Student: How can a small binder grip a site where acidic and basic side chains mingle with glycine-rich loops, when every polar group it buries must give up water? The protein is inosine/xanthosine triphosphatase from Aliicoccus persicus, and the binder has 73 residues.

Target: MKIIVGSKNEHKVNAVRQAAKEFFTDFEVMGIKTSSGVSEKPIGDDETLTGAMNRAQAVRQTHPDATYTIGLESGFNTVLGETYISNWCTITNKNGTVEKVAGIQFKKPDESGPTGFIGVVSGDALTRQDIIAQLVRDAFILMRSKEYDEN

Starting binder: MKFNFEGHPELYEQYLAQAKELAEVVKENGYTAADYAADKDLAARLTRQVVDLDPAGDQEDIEVYAELLEELQ

Folding the sequences together gives this model.
Amino acid sequence: MKIIVGSKNEHKVNAVRQAAKEFFTDFEVMGIKTSSGVSEKPIGDDETLTGAMNRAQAVRQTHPDATYTIGLESGFNTVLGETYISNWCTITNKNGTVEKVAGIQFKKPDESGPTGFIGVVSGDALTRQDIIAQLVRDAFILMRSKEYDEN
Amino acid sequence: MKFNFEGHPELYEQYLAQAKELAEVVKENGYTAADYAADKDLAARLTRQVVDLDPAGDQEDIEVYAELLEELQ
Repeated sequence: MKIIVGSKNEHKVNAVRQAAKEFFTDFEVMGIKTSSGVSEKPIGDDETLTGAMNRAQAVRQTHPDATYTIGLESGFNTVLGETYISNWCTITNKNGTVEKVAGIQFKKPDESGPTGFIGVVSGDALTRQDIIAQLVRDAFILMRSKEYDEN
Repeated sequence: MKFNFEGHPELYEQYLAQAKELAEVVKENGYTAADYAADKDLAARLTRQVVDLDPAGDQEDIEVYAELLEELQ
């Protein structure tokens, strides 16, 4: 089973590997570099999700035999005049089924850190890998539900 | 160092490896670690030659790289 992520960012690749362990025992995860195809500073869920979709589809085009392809994109939302960090996942299977899932949103802090903005605001109780892994976990759950119904 | 990698030694090694490659890109383009730290648009442009970024990731990663580049100079 091949699971391919449209990023070489280790937070994202490690998160996908962490999430996949909950569903599969005999799998490989690898990351490949992709472009989001959207602006460098996407604002709003449409643009952020489009970036995630473009990454998953770019992987599917170059690796059509992958069991799953995954695109992950972070962006910004304005909520009641404040900037929130948003996260989207797109997952595809070999049959052309696509799932699109939103993750945690949280108010953007002024400072960053090596475990992400979430690490700063949570005192490292949550890391960037943790919140991406939860998002990918939810994407697998929803994808597998669709695959079950396709029978 | 300003950023704390305690409990995350593999993450530190990953950032450091990328920062070493980025340091060569910064130098090859005629810039310094100080130039990188001062201009977010420059930093994002140079960093994308080494790693793929998304918009929130740009800010999270760029500040960590800025510190590591200063340590490497």

Tutor: Those groups need new partners at the right distances. All structures and outcomes here are computed, not measured. Each variant is compared with the incumbent, the best design so far. Initially that is the starting binder, which has no reliably predicted position on the target.

Student: Does D54K make this a weaker binder?

Tutor: Yes, it is predicted to be weaker. The edit reverses a charge in a binder loop, but neither version docks convincingly, so contacts can't tell us why. Asp54 stays.

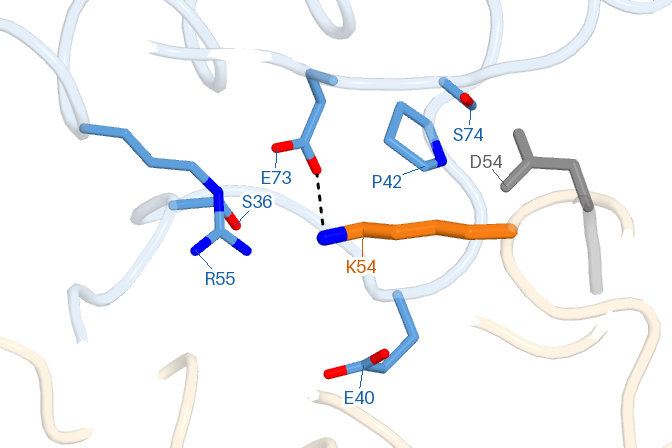
D54K near target Glu40, Arg55 and Glu73, with the old binder overlaid on the new pose, the old side chain gray, the new orange and target residues blue. Here and below, any dashes link polar atoms that lie close in one sampled model; the text counts only contacts that most of the models share.

Student: If D54L/D61T were made, would binding suffer?

Tutor: Yes, it is expected to suffer. The binder loses acids from that loop and from helix 4. There is still no dependable pose, and neither edit can be blamed individually. Both are dropped.

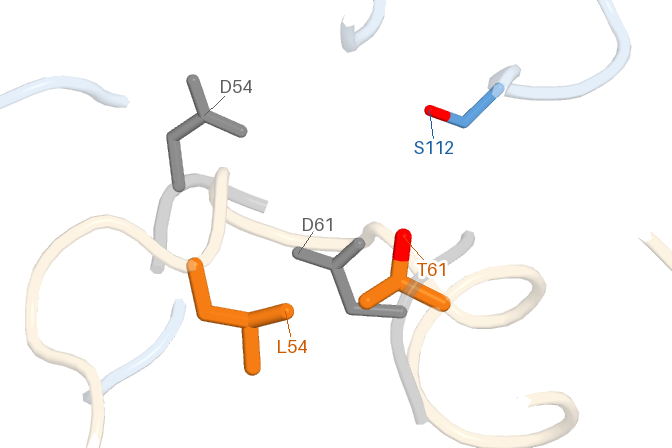
D54L/D61T with target Ser112, the old binder overlaid on the new pose.

Student: Is binding diminished in the E60Q variant?

Tutor: No, predicted binding is undiminished, though no better. An acid in helix 4 becomes an amide of similar size, and the binder's placement remains uncertain. We keep the starting design.

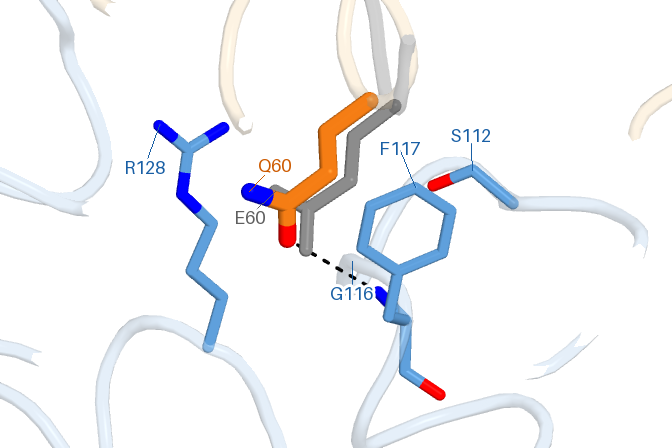
E60Q with target Ser112, Gly116, Phe117 and Arg128.

Student: What does P55A do to the strength of the complex?

Tutor: Nothing notable, by prediction. Where the proline version has no trustworthy pose, the binder's Ala55 rests against target Pro42. That contact brings no clear advantage, so the loop keeps its proline.

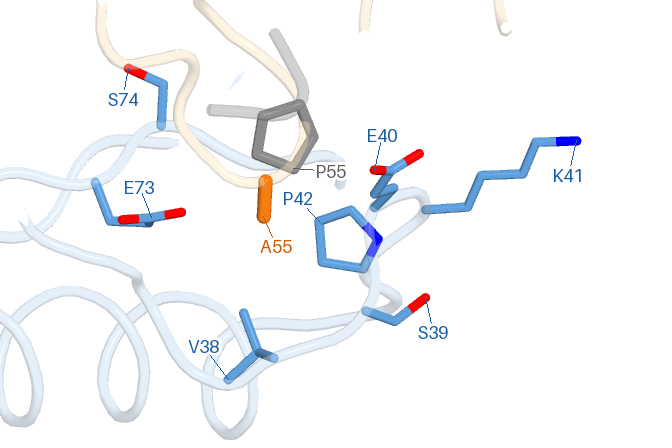
P55A with target Glu40, Lys41, Pro42 and their neighbors.

Student: Does Q18R bring about stronger binding than the incumbent's?

Tutor: Yes, much stronger predicted binding results. With Gln18 the binder has no settled position. Arg18, on helix 1, forms a salt bridge with target Glu10 and a hydrogen bond to the backbone of target Lys8. Arginine's long, charged side chain can serve both partners at once, which probably anchors the helix. This becomes the incumbent.

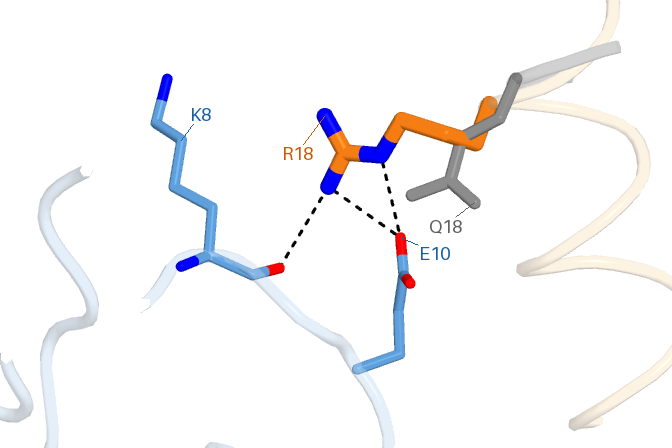
Q18R with target Lys8 and Glu10.

Student: Should I expect Q14L/Y15R to leave binding intact, or change it?

Tutor: Expect a change, much for the worse. On helix 1, Gln14 lies against target Glu10 and hydrogen-bonds to target Asn14. Leu14 touches target Glu10 and Val13 but cannot make that bond. Binder Tyr15 contacts target His11 and Pro114, whereas Arg15 keeps a hydrogen bond to His11 and pairs with Glu10, but approaches the target's positive Arg128.

The pose shifts, and binder Phe3, Phe5 and His8 leave the target loop from Gly113 to Thr115. The lost bond or the repulsion could be responsible, but the edits aren't separated. Neither is kept.

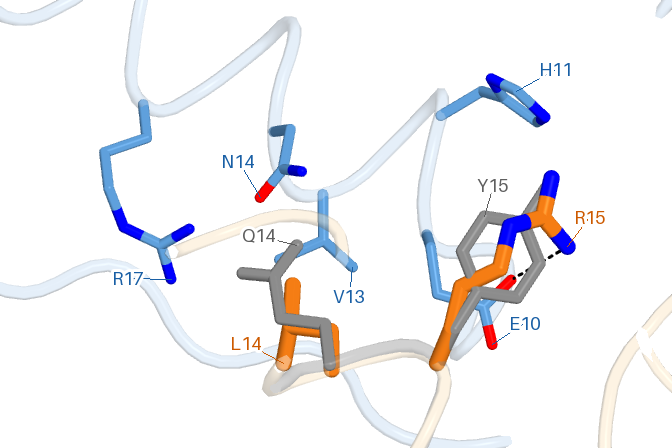
Q14L/Y15R with target Glu10, His11, Val13 and Asn14, the old binder overlaid on the new pose.

Student: Does L11H make it a weaker binder?

Tutor: Yes, weaker in the prediction. Leu11, on the binder's helix 1, nestles against target His11 and Thr115. The new histidine instead hydrogen-bonds to target Asn14 and Gln129. The binder moves, again losing those contacts along the target loop. Perhaps the polar ring favors a poorer placement than leucine's nonpolar surface does. Leu11 stays.

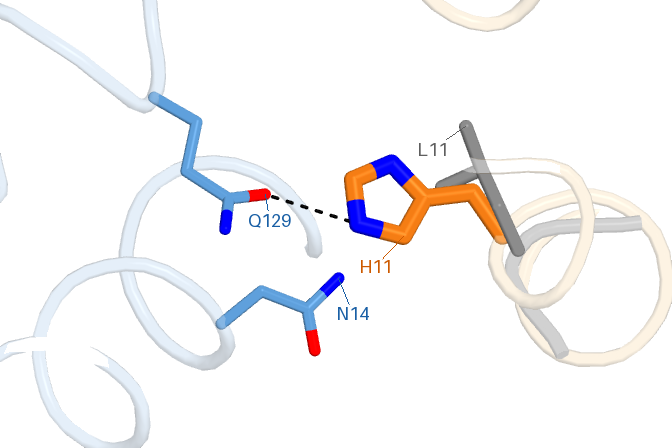
L11H with target Asn14 and Gln129, the old binder overlaid on the new pose.

Student: If P55A were made now, with Arg18 present, would binding suffer?

Tutor: Yes, predicted binding would suffer. Binder Pro55 sits against target Glu73 and Phe76. Ala55 still reaches Phe76, touches target Lys41 and Pro42, and makes a backbone hydrogen bond with target Glu40. But binder Arg18 and Val51 lose contacts with target Lys8, and binder Asp52 loses its bond to target Ser7. Proline restricts the backbone, so it may hold the loop in a shape that suits those other contacts. It stays.

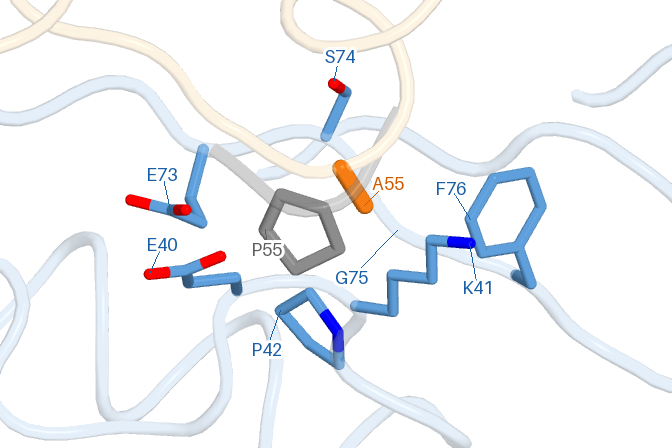
P55A with target Glu40, Lys41, Pro42, Glu73 and Phe76.

Student: Is binding diminished in the R18E variant?

Tutor: Yes, predicted binding is greatly diminished. Arg18's links to target Glu10 and the Lys8 backbone disappear, and no reliable pose remains. Glutamate would face another acid and cannot donate the hydrogen bond. Together with the glutamine result, that suggests this position needs a positive donor. We retain Arg18.

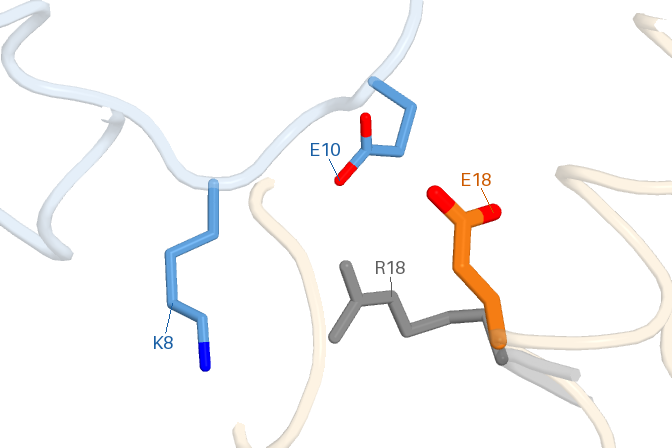
R18E with target Lys8 and Glu10.

Student: What does P55L do to the strength of the complex?

Tutor: It weakens the modelled complex. Binder Leu55 makes a backbone hydrogen bond with target Ser74 but gives up proline's packing on target Glu73 and Phe76. A larger nonpolar side chain is no substitute, so the ring's shape or stiffness probably matters. Pro55 remains.

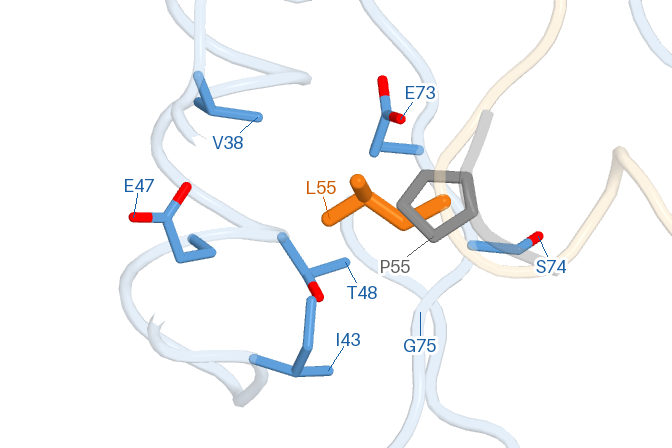
P55L with target Val38, Ile43, Glu73 and Ser74.

Student: Does Y15L/E60Q bring about stronger binding than the incumbent's?

Tutor: Yes, stronger binding is predicted. Binder Leu15 lies against target Glu10, replacing tyrosine's contacts with target His11 and Pro114. Binder Gln60 loses glutamate's salt bridge to target Arg128 but still packs on it and on target Gly116 and Phe117. It also keeps the hydrogen bond to the Phe117 backbone and reaches target Ser112. Elsewhere, binder Asp54 loses its bond to target Ser74, and Arg18 nears the positive charge of target Lys8.

A neutral amide costs less to bury than an acid, and leucine may fit more easily. But E60Q was tested alone only on the undocked starting binder, so neither edit gets sole credit. Both are carried forward.

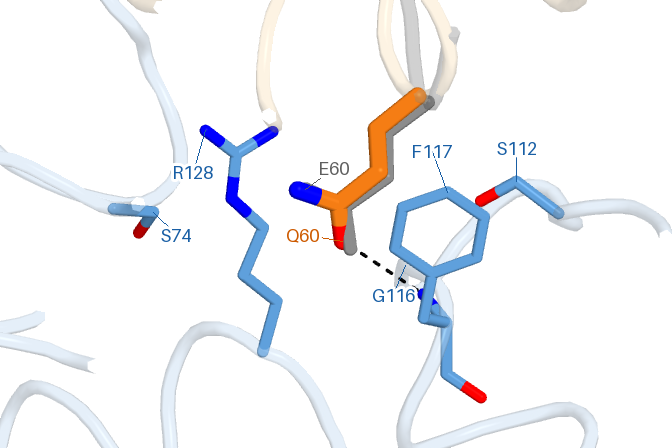
E60Q with target Ser112, Gly116, Phe117 and Arg128.

Student: Should I expect P55A to leave this incumbent's binding intact, or change it?

Tutor: The prediction is a large change for the worse. Here binder Pro55 rests on target Glu40 and Phe76, and with alanine the whole pose becomes uncertain. The edit may have looked harmless at the start because there was no settled interface to lose. We keep proline.

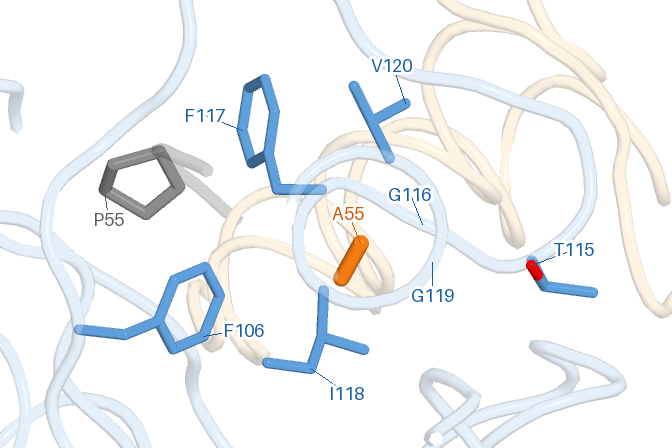
P55A with target Phe106 and Thr115 through Val120, the variant overlaid on the earlier design's pose.

Student: Does H8N make this a weaker binder?

Tutor: Not weaker; it is predicted to be stronger. His8, in an early binder loop, touches target Thr115 and hydrogen-bonds to target Asp124, while Asn8 has no lasting target contact. Binder Phe3 and Phe5 also lose contacts with target Gly113 and Pro114.

The gains lie elsewhere. Binder Asp52 trades a salt bridge with target Arg55 for one with target Lys12, and its backbone bonds to target Asn9. Binder Asp54 regains target Ser74. Releasing one end of the binder may let this acidic loop seat better. This is the new incumbent.

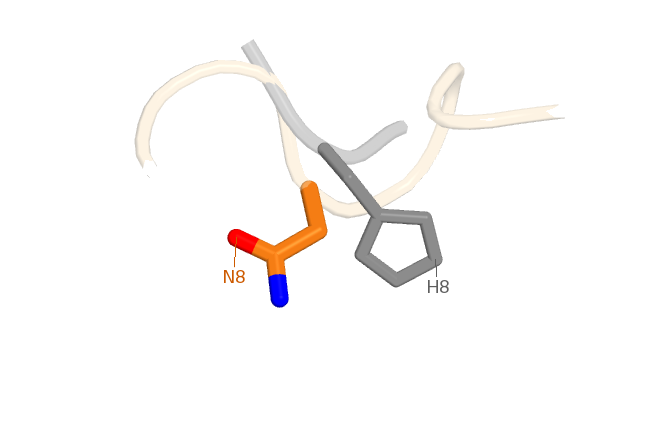
H8N, the old binder overlaid on the new pose, with no target residue close enough to draw.

Student: If D54E were made, would binding suffer?

Tutor: Yes, it is expected to suffer badly. Binder Asp54 pairs with target Lys12 and hydrogen-bonds to target Ser74. Glu54 keeps both and adds a salt bridge to target Arg128, but comes close to the target's negative Glu73. Meanwhile binder Asp52 loses target Asn9 and Lys12, and binder Arg48 loses its packing on target Glu40.

New contacts from the binder's N-terminus don't make up for this. The extra methylene seems to overreach and disturb the loop, so Asp54 stays.

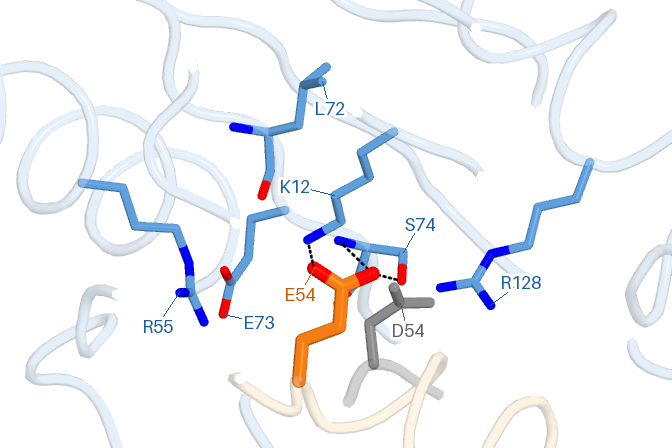
D54E with target Lys12, Glu73, Ser74 and Arg128.

Student: Is binding diminished in the K40P variant?

Tutor: No, computed binding is about the same. Neither lysine nor proline at this position in the binder's helix 3 makes a persistent target contact. Proline can disrupt a helix, but no cost shows here. With no gain either, Lys40 stays.

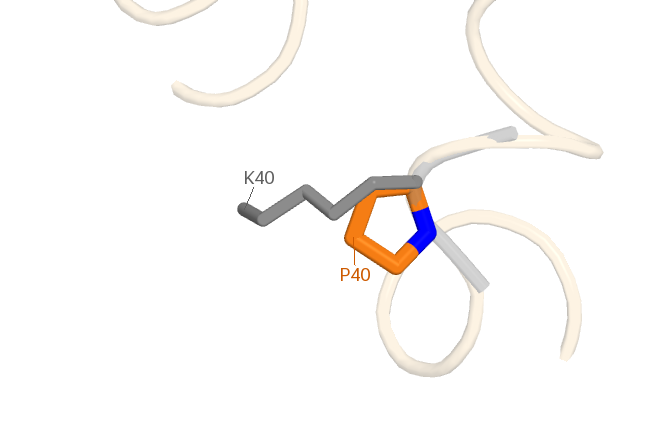
K40P, with no target residue close enough to draw.

Student: What does D41E/P55A do to the strength of the complex?

Tutor: It sharply weakens predicted binding. Binder Asp41, in helix 3, has no regular target partner, while Pro55 fits against target Lys41, Pro42, Ser74 and Phe76. The variant cannot be placed with confidence. Earlier results make losing proline the likelier cause, though D41E is untested alone. Both are discarded.

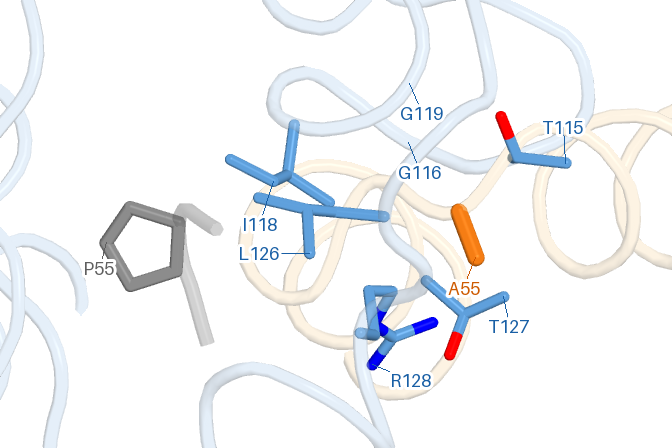
P55A with target Thr115, Gly116, Ile118 and Arg128, the variant overlaid on the earlier design's pose.

Student: Does L16E/L68I bring about stronger binding than the incumbent's?

Tutor: No, predicted binding weakens greatly. These positions, in binder helices 1 and 4, have no consistent target contact before or after. Yet binder Leu15 loses its packing on target Glu10, and Arg18 its packing on target Lys8, even as Phe3, Phe5 and Asp52 regain older contacts. A new charge or a branched isoleucine might disturb the binder's own helix packing, but the contacts don't settle the cause. Both leucines stay.

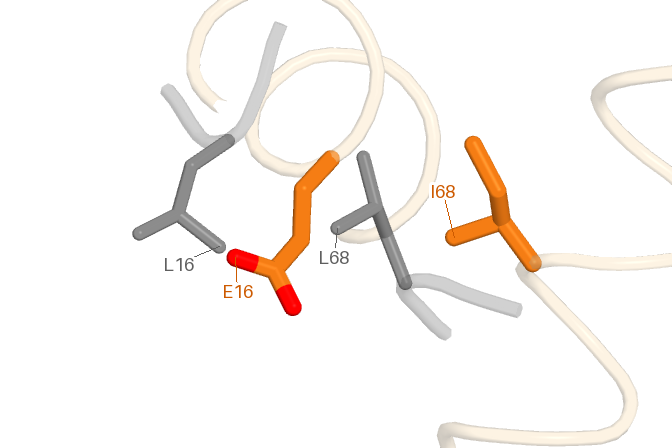
L16E/L68I, with no target residue close enough to draw.

Student: Which design comes out best overall?

Tutor: The one carrying H8N/Y15L/Q18R/E60Q. It has a confidently modelled interface and is predicted to bind far better than the starting binder.

Final binder: MKFNFEGNPELYEQLLARAKELAEVVKENGYTAADYAADKDLAARLTRQVVDLDPAGDQQDIEVYAELLEELQ

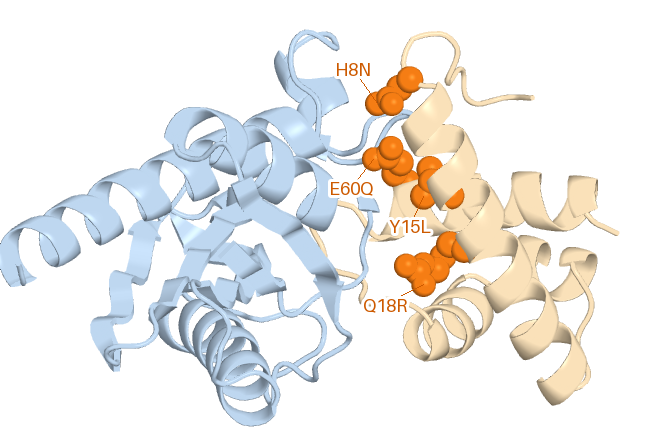
The final complex, with the target pale blue, the binder pale orange and side chains that differ from the start as orange spheres.

Student: So what does this target want from a binder?

Tutor: On binder helix 1, the predictions favor arginine at 18, reaching target Glu10 and the Lys8 backbone. They favor leucine over histidine at 11, and the best design has Gln14 bonding to target Asn14, with Leu15 alongside.

In the binder's main contact loop, they favor the short acid Asp54, facing target Lys12 and Ser74, and the rigid Pro55 against target Pro42 and Phe76. Binder Asp52 links target Ser7, Asn9 and Lys12, while nearby Arg48 pairs with target Glu40. On helix 4, neutral Gln60 bonds to the backbone of target Pro114 and Gly116, and Asp61 pairs with target Arg128, though individual contributions there are less certain. At binder position 8, asparagine that leaves the target alone is preferred to histidine.

The predictions argue against an acid at binder position 18, a longer or positive side chain at 54, and alanine or leucine at 55 once the binder is docked. They also urge caution with the binder's leucines away from the interface. Above all, they favor edits that preserve the surrounding contacts, since a new hydrogen bond or salt bridge can cost more elsewhere than it gains.